Side-chain changes in a minibinder against a bAvd-like domain-containing protein

Our target is a bacterial bAvd-like domain-containing protein, with this sequence: MLLKEKEAYRLWLPIHRDFPKVERFGIGQKIEQSFLDLLELTFASVYLAQEQKILMLSRSIAKLDNLKFFMQLAWESKLIPTEKYAVISGEFENIGQQLGSWRKGLLEKQKTLIP

We start from this minibinder: SHRYDPILSLLREIVEQVQRDARDRPDLRRDVRELVRLLRQLTEAIRVERETAGTASPGEKFAQEERIDSLITQTLLKVIEIREKLSQ

A model of the two together, with the target as the first chain:
């Protein structure tokens, strides 16, 4: 999970560097912040008990959705080449599936412990 | 216990960066002060857990872990709140 998020972030770094200056500090910064928030939330969830872990994963999913929205907007605004957008967008779908599966598994365990 | 060292180290670095990013924002001074307070409480909670690891009862260990988990959660959520205000 976290390894996949790191890999996607490494794809993002050169894309962000290539943004024009105004957009790099505008929408590019929004994307960068969402990425860092996602990484931090997912990293923190490793150290938390089930209840807080579920909360952090829920927030990670929300940050991923936010990240996907702004990445698509950047692509529609011609800030990202279509080939690079297809690659990173595919990684986001993969990460989303893994975050959702992890959270679902925790919720199933929670129901078992708290009938 | 060394269990919490990586997350505490990360949060310290993040809080320092937030303090730098908010230095020109007097409207965020109270939020930053609360963030620093949360980090201090987290640091102290982790210190207590480590110092009492050999002697704490199971109930005390459970309470310590719940407090540490809560403080980690509150600290990171406060960071995110401040960062969103910084971007407005």
């Amino acid at each position: 999970m976290l390894l996949k998020e790191k890999e996607a972030y490494r794809l993002w770094l050169p894309i962000h560097r290539d943004f024009p200056k105004v957009e790099r500090f505008g929408i590019g910064q929004k994307i960068e912040q969402s990425f860092l928030d996602l990484l931090e939330l997912t990293f923190a969830s490793v150290y938390l008990a089930q209840e807080q872990k579920i909360l952090m994963l829920s927030r990670s999913i929300a940050k991923l959705d936010n990240l996907k929205f702004f990445m698509q907007l950047a692509w529609e605004s011609k800030l990202i080449p279509t080939e690079k957008y297809a690659v990173i967008s595919g990684e986001f779908e993969n990460i989303g599936q893994q975050l959702g599966s992890w959270r679902k598994g925790l919720l199933e365990k929670q129901k078992t412990l708290i009938p | 216990s060394h269990r919490y060292d990586p997350i505490l180290s990360l949060l310290r670095e993040i809080v320092e960066q937030v303090q730098r990013d908010a230095r020109d924002r007097p409207d965020l001074r109270r939020d930053v002060r609360e963030l620093v307070r949360l980090l201090r409480q987290l640091t102290e909670a982790i210190r207590v857990e480590r110092e009492t690891a050999g002697t704490a009862s199971p109930g005390e260990k459970f309470a310590q872990e719940e407090r540490i988990d809560s403080l980690i959660t509150q600290t990171l959520l406060k960071v995110i709140e401040i960062r969103e205000k910084l971007s407005q």

The structures here are all computed, so take every effect on binding as a prediction drawn from them rather than a measurement.

Our first mutant, P6V, is predicted to bind more weakly than the starting design. Pro6, in the binder's first helix, rests against the target's Tyr47, and with valine there the binder has no reliable placement on the target. Proline rings often sit well against aromatic side chains, and valine may be a poor substitute. The starting design stays as our best so far, which we'll call the incumbent.

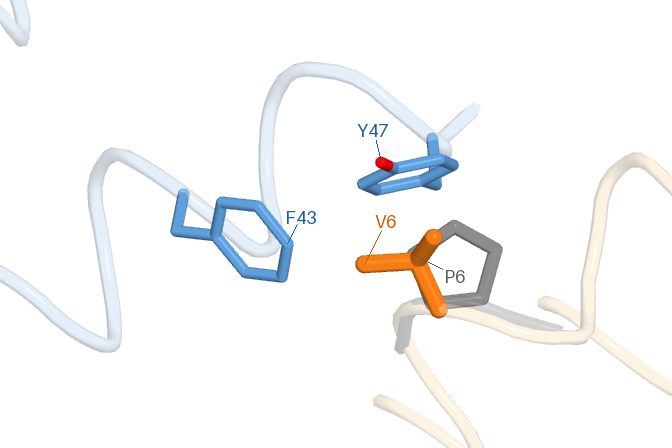
P6V laid onto the incumbent's pose, with the old side chain in gray, the new one in orange, and the target's Phe43 and Tyr47 in blue. Each close-up shows one of several predicted models, with close polar atoms joined by dashes; the text counts only contacts that most of the models share.

Over in the third helix, E84V also gives a mutant predicted to bind more weakly. The binder's Glu84 forms a salt bridge with the target's Lys63, which an uncharged valine cannot do. It is tempting to blame the missing bridge, but the mutant's modeled position is too uncertain to establish a cause. We keep Glu84.

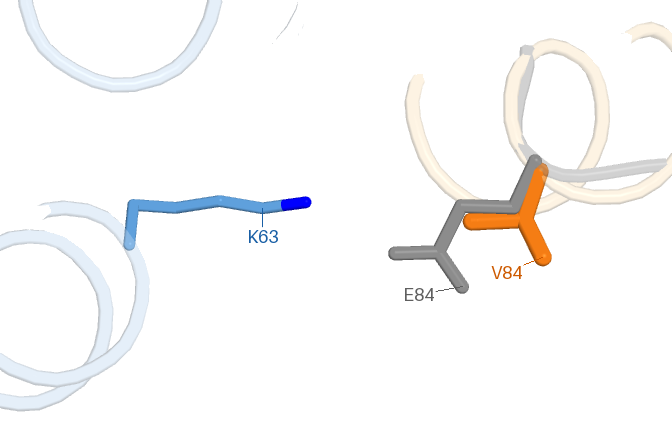
E84V superimposed on the incumbent's pose, beside the target's Lys63.

With L77Y, in the same helix, the design is predicted to bind more weakly than the incumbent. The binder's Leu77 lies against the target's Arg59, whose side chain has a nonpolar stretch below its charged tip. The tyrosine version yields no trustworthy arrangement of the complex. Its ring may be too bulky for this spot, and leucine stays.

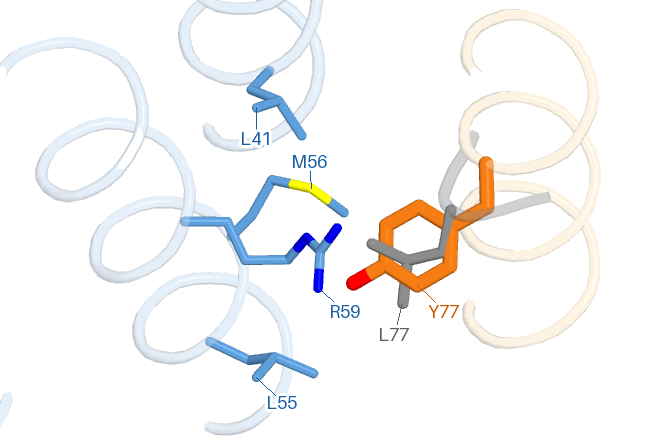
L77Y among the target's Leu41, Leu55, Met56 and Arg59.

Now take I14R, back in the first helix. This mutant is predicted to bind far more tightly. The binder's Ile14 touches the target's Glu40, but offers nothing to complement its negative charge. Arg14 preserves that contact and adds a salt bridge to the same glutamate. Arginine has both a long stem for packing and a positive tip for pairing with an acid, which probably explains the gain. Elsewhere, the binder's Glu84 ends up near the like-charged Asp37 of the target, evidently without canceling the benefit. I14R is carried forward in the new incumbent.

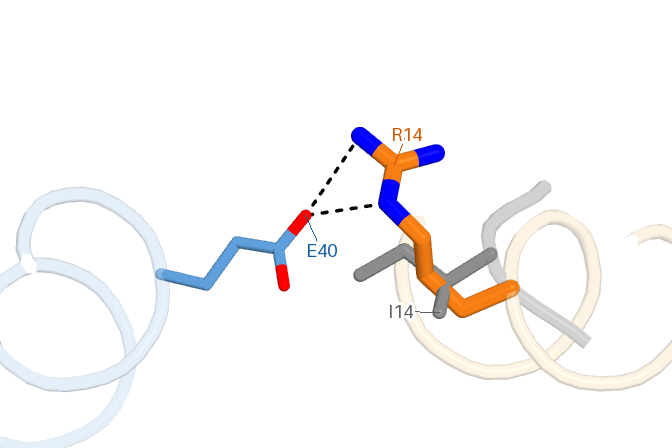
I14R next to the target's Glu40.

L76R puts an arginine in the third helix, and the result is predicted to bind far more weakly. In the incumbent, the binder's Leu76 nestles against Glu40, Leu41 and Met56 of the target. With arginine, no dependable binding geometry emerges. Although Glu40 is within reach, the other neighbors are hydrophobic, and burying a charge among them is likely to be costly. We hold on to Leu76.

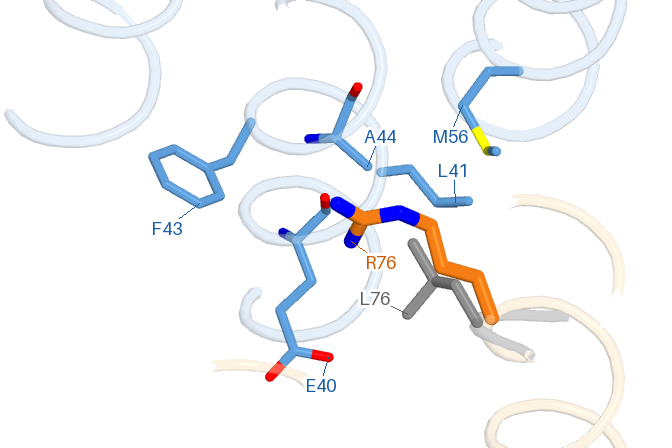
L76R laid onto the incumbent's pose, with the target's Glu40, Leu41, Phe43, Ala44 and Met56.

The next change is D69S, earlier in the third helix, and this mutant is predicted to bind much more tightly. The binder's Asp69 meets a loop of the target, where it touches Leu48 and hydrogen bonds to the backbone of Ala49. Ser69 retains both interactions and also fits against the target's Gln52. A reasonable inference is that a small, neutral hydroxyl supplies the hydrogen bond in a snugger fit, without the cost of stripping water from a carboxylate. The incumbent now carries I14R/D69S.

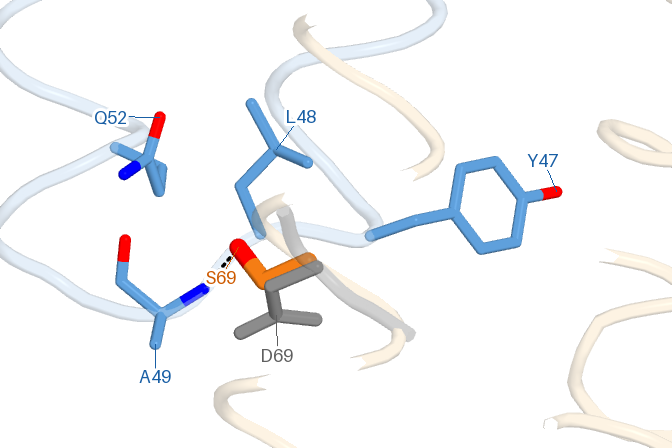
D69S with the target's Tyr47, Leu48, Ala49 and Gln52.

Against that incumbent, I7Y is predicted to bind far more weakly. Ile7, in the binder's first helix, covers a largely hydrophobic patch formed by the target's Phe43, Ala44 and Tyr47. Once it becomes tyrosine, we can no longer say with confidence how the binder sits. The space probably suits a compact aliphatic group better than a long, rigid ring, so isoleucine remains.

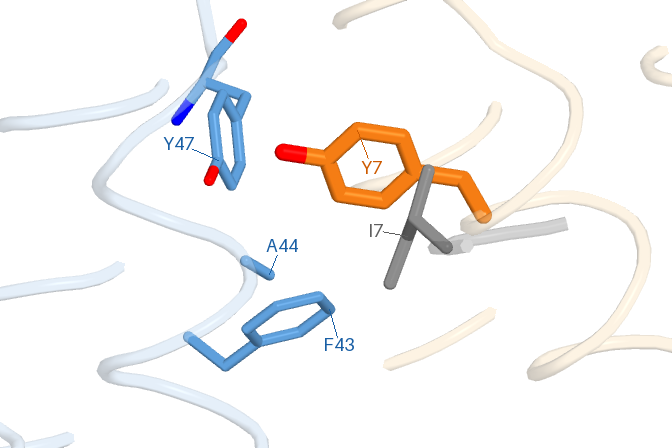
I7Y facing Phe43, Ala44 and Tyr47 of the target.

One residue earlier, P6Y is likewise predicted to bind much more weakly. The binder's Pro6 leans on the target's Tyr47, whereas Tyr6 leaves that partner and meets the target's Phe43. The new aromatic contact apparently fails to replace what proline provides, whether that is the fit against Tyr47 or a restrained backbone near the start of the helix. The change is dropped.

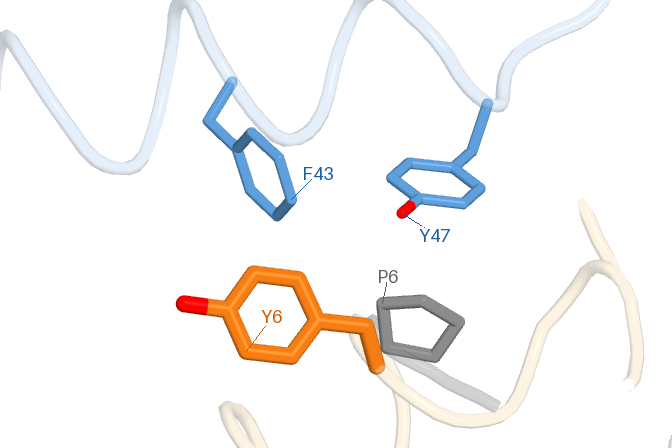
P6Y alongside the target's Phe43 and Tyr47.

For S70D, predicted binding is about the same as the incumbent's. Ser70, in the binder's third helix, only grazes the target's Gln52, and Asp70 does no more. A hydrogen bond from the binder's Thr73 to Gln52 disappears with no evident penalty, suggesting that neither this bond nor position 70 contributes much. With nothing gained, we keep Ser70.

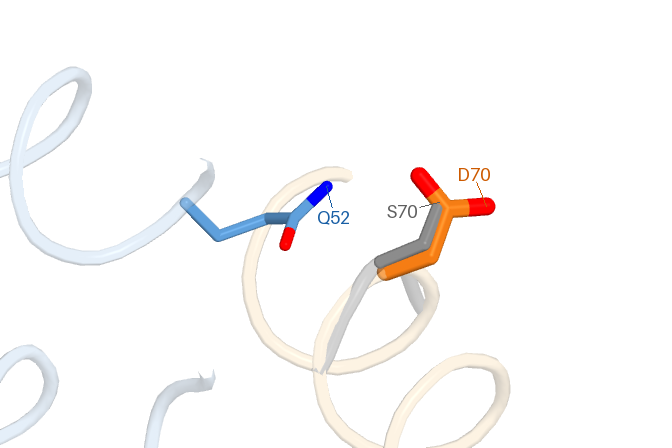
S70D near the target's Gln52.

S69I gives us a mutant predicted to bind far more weakly. Ile69 still touches the target's Leu48, but it loses serine's hydrogen bond to the target's Ala49 backbone and its contact with Gln52. The binder's Leu10 picks up a contact with the target's Glu40, which does not make up the difference. A branched hydrocarbon seems ill suited to a close approach to polar backbone, and Ser69 stays.

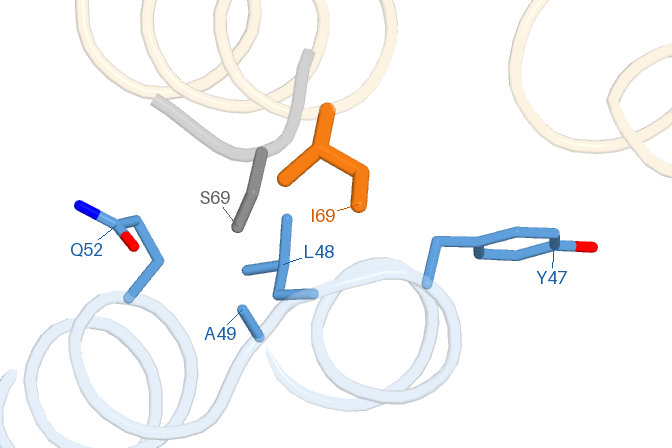
S69I beside Tyr47, Leu48, Ala49 and Gln52 of the target.

Shorten an acidic side chain with E84D, and the design is predicted to bind about as tightly as before. The binder's Asp84 remains close to the target's Asp37, as Glu84 is, but no longer bridges to the target's Lys63. The binder's Thr73 also stops packing against the target's Gln52. So the Lys63 bridge looks dispensable here, and the earlier valine result may have more to do with lost polarity or valine's poor fit in a helix. The incumbent stands.

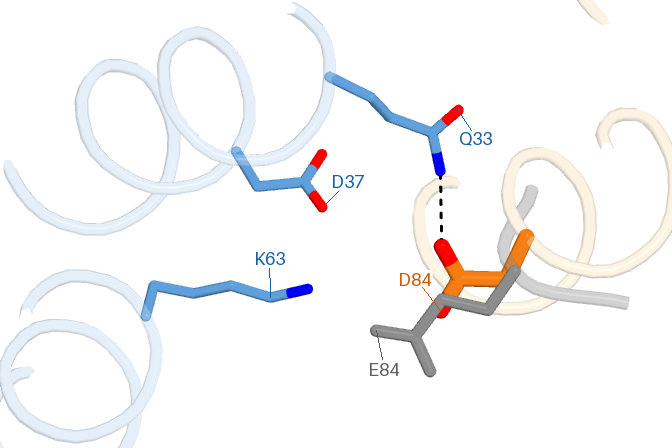
E84D with the target's Gln33, Asp37 and Lys63.

The S69A mutant is predicted to bind more weakly. This is a useful comparison, because alanine is simply serine without its hydroxyl. Ala69 keeps the contact with the target's Leu48, but gives up the Ala49 hydrogen bond and the Gln52 contact. The binder's Thr73 also lets go of Gln52, while its Glu84 gains a salt bridge to the target's Arg59. Small size alone appears insufficient, and the hydroxyl may help seat this part of the helix. We retain serine.

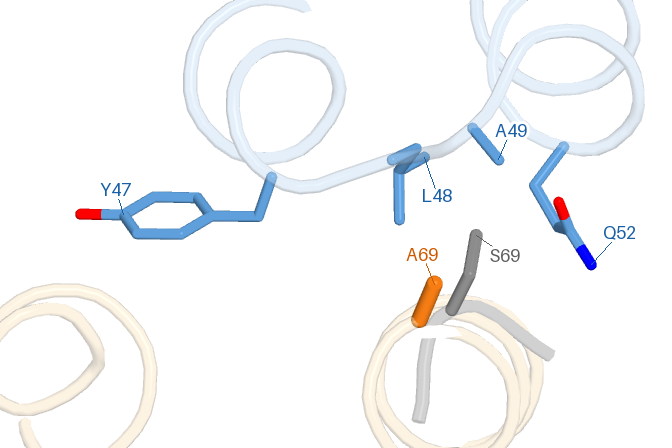
S69A and the target's Tyr47, Leu48, Ala49 and Gln52.

L77V leaves predicted binding essentially unchanged. Val77 reaches the target's Arg59 just as leucine does, and the loss of packing between the binder's Thr73 and the target's Gln52 has no apparent cost. Together with the tyrosine result, this suggests that position 77 accepts a smaller aliphatic group more readily than a large ring. Leu77 stays in the incumbent.

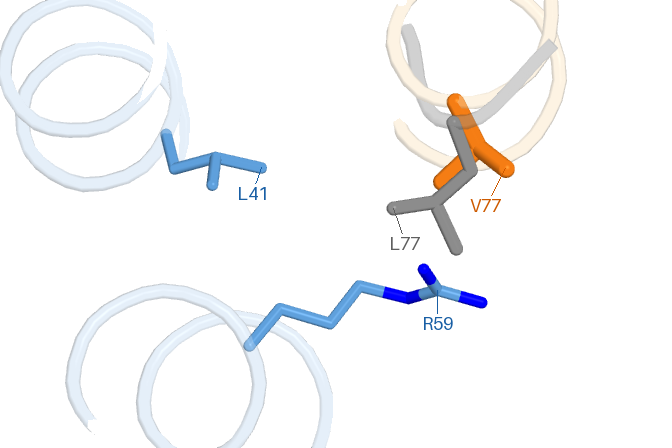
L77V next to the target's Leu41 and Arg59.

We come back to P6V, now on the I14R/D69S background, and again it is predicted to bind more weakly. This time the contacts can be read: Val6 lies against the target's Phe43 and gives up proline's contact with Tyr47. Tyrosine makes the same exchange of partners, which supports the idea that Phe43 is no replacement for Tyr47 at this position. Proline is kept.

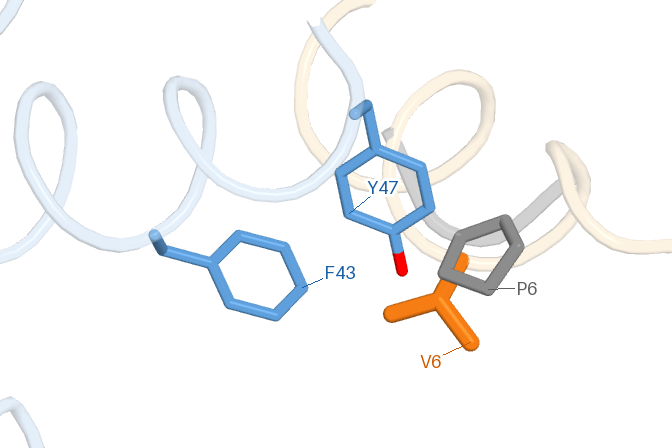
P6V with Phe43 and Tyr47 of the target.

With P6L, the prediction is also that the mutant binds more weakly. Where the binder's Pro6 sits against the target's Tyr47, Leu6 merely brushes that residue and Phe43. A larger hydrophobic side chain thus buys no extra packing, and shape seems to count for more than greasiness here. The incumbent is unchanged.

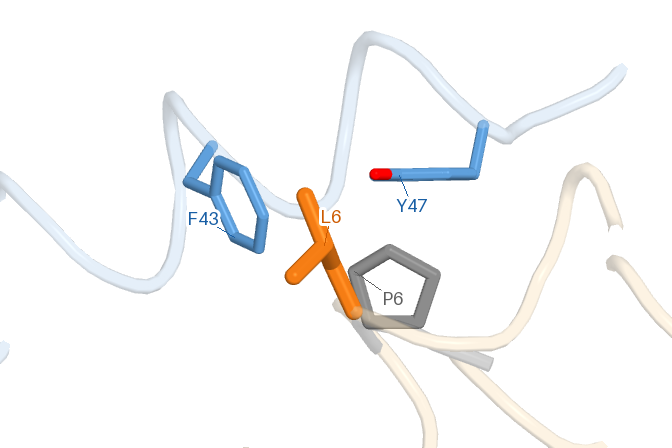
P6L near the target's Phe43 and Tyr47.

Next comes L76E, which is predicted to bind far more weakly. The binder's Glu76 still touches the target's Met56, but loses leucine's packing against Glu40 and Leu41 and brings its negative charge close to that of Glu40. A new contact between the binder's Leu77 and Met56 does not rescue it. Repulsion probably contributes, but since arginine also fares badly, the broader inference is that this site needs a nonpolar side chain. Leu76 remains.

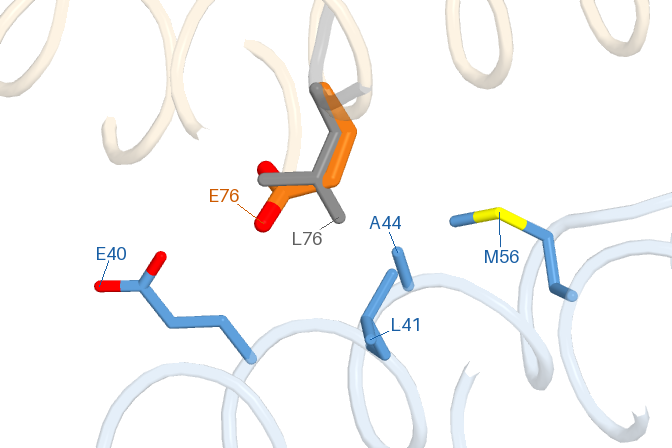
L76E among the target's Glu40, Leu41, Ala44 and Met56.

R12E reverses a charge in the first helix, and the mutant is predicted to bind about as well as the incumbent. Neither Arg12 nor Glu12 makes a consistent contact with the target, which is presumably why so drastic a chemical change has so little effect. We leave Arg12 in place.

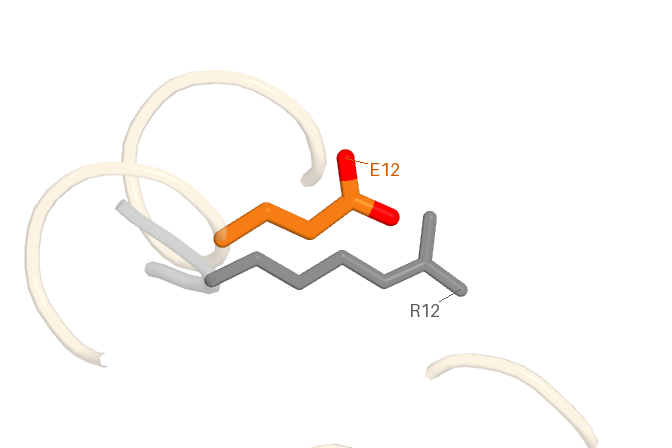
R12E on the binder, with no target residue close enough to be drawn.

Make the change S69L, and the design is predicted to bind much more weakly. The binder's Ser69 tucks against the target's Leu48 and Gln52 while bonding to the Ala49 backbone, but the leucine mutant settles into no convincing position. Leucine is larger and its side chain cannot hydrogen bond, so it may share isoleucine's difficulties. It is not carried forward.

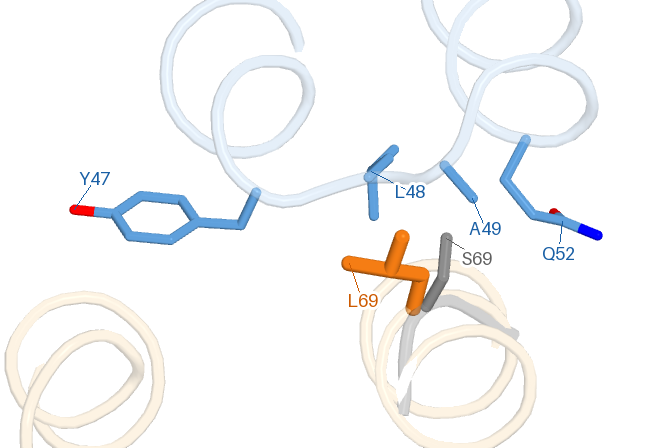
S69L superimposed on the incumbent's pose, with the target's Tyr47, Leu48, Ala49 and Gln52.

S69F, too, is predicted to bind far more weakly than the incumbent. Phe69 spreads across the target's Tyr47, Leu48 and Ala49, but serine's backbone hydrogen bond and its contact with the target's Gln52 are gone. The added nonpolar contact apparently cannot pay for the loss of a close polar fit, and serine stays.

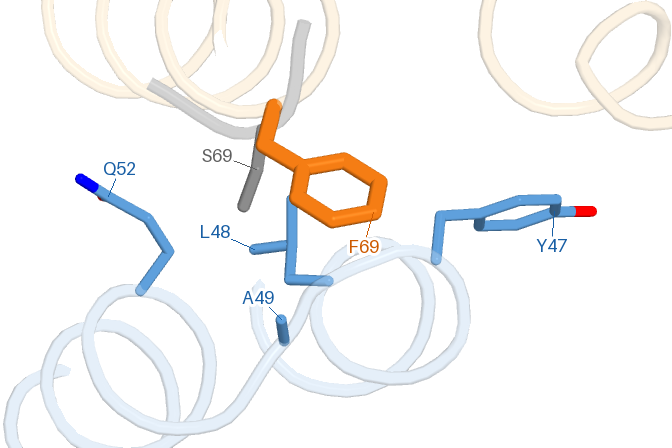
S69F alongside the target's Tyr47, Leu48, Ala49 and Gln52.

The best design overall is therefore I14R/D69S, which has a confidently modeled interface and is predicted to bind far more tightly than the starting design. Here is its sequence: SHRYDPILSLLRERVEQVQRDARDRPDLRRDVRELVRLLRQLTEAIRVERETAGTASPGEKFAQEERISSLITQTLLKVIEIREKLSQ

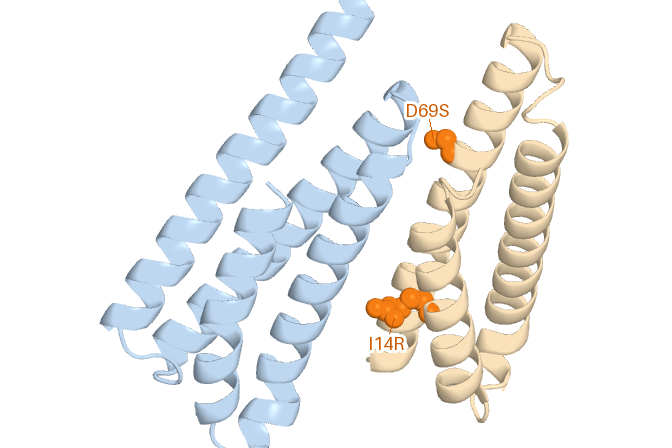
The whole final complex, with the target in pale blue, the binder in pale orange, and the side chains changed by I14R/D69S as orange spheres.

So what does this target want from a binder? The predictions favor a compact, nonpolar face built from the first and third helices. In the first, the binder's Tyr4, Pro6, Ile7 and Leu10 cover the target's patch around Phe43 and Tyr47, with proline preferred at 6 and isoleucine over tyrosine at 7. In the third, the binder's Leu76 lies against the target's Leu41 and Met56, flanked by its own Ile72 and Ile80, and either leucine or valine serves at 77.

Around that face, the predictions favor well-placed polar groups: an arginine at binder position 14 to pair with the target's Glu40, and a small serine at 69 to bond with the backbone of the target's Ala49. The binder's Arg83 also pairs with the target's Asp37 and Glu40, although no mutant tests it. Either acidic residue suits binder position 84, and positions 12 and 70 tolerate the changes tried. For tight predicted binding, avoid a charge of either sign at 76, a large hydrophobic group or a missing hydroxyl at 69, tyrosine at 7 or 77, valine at 84, and giving up the proline at 6.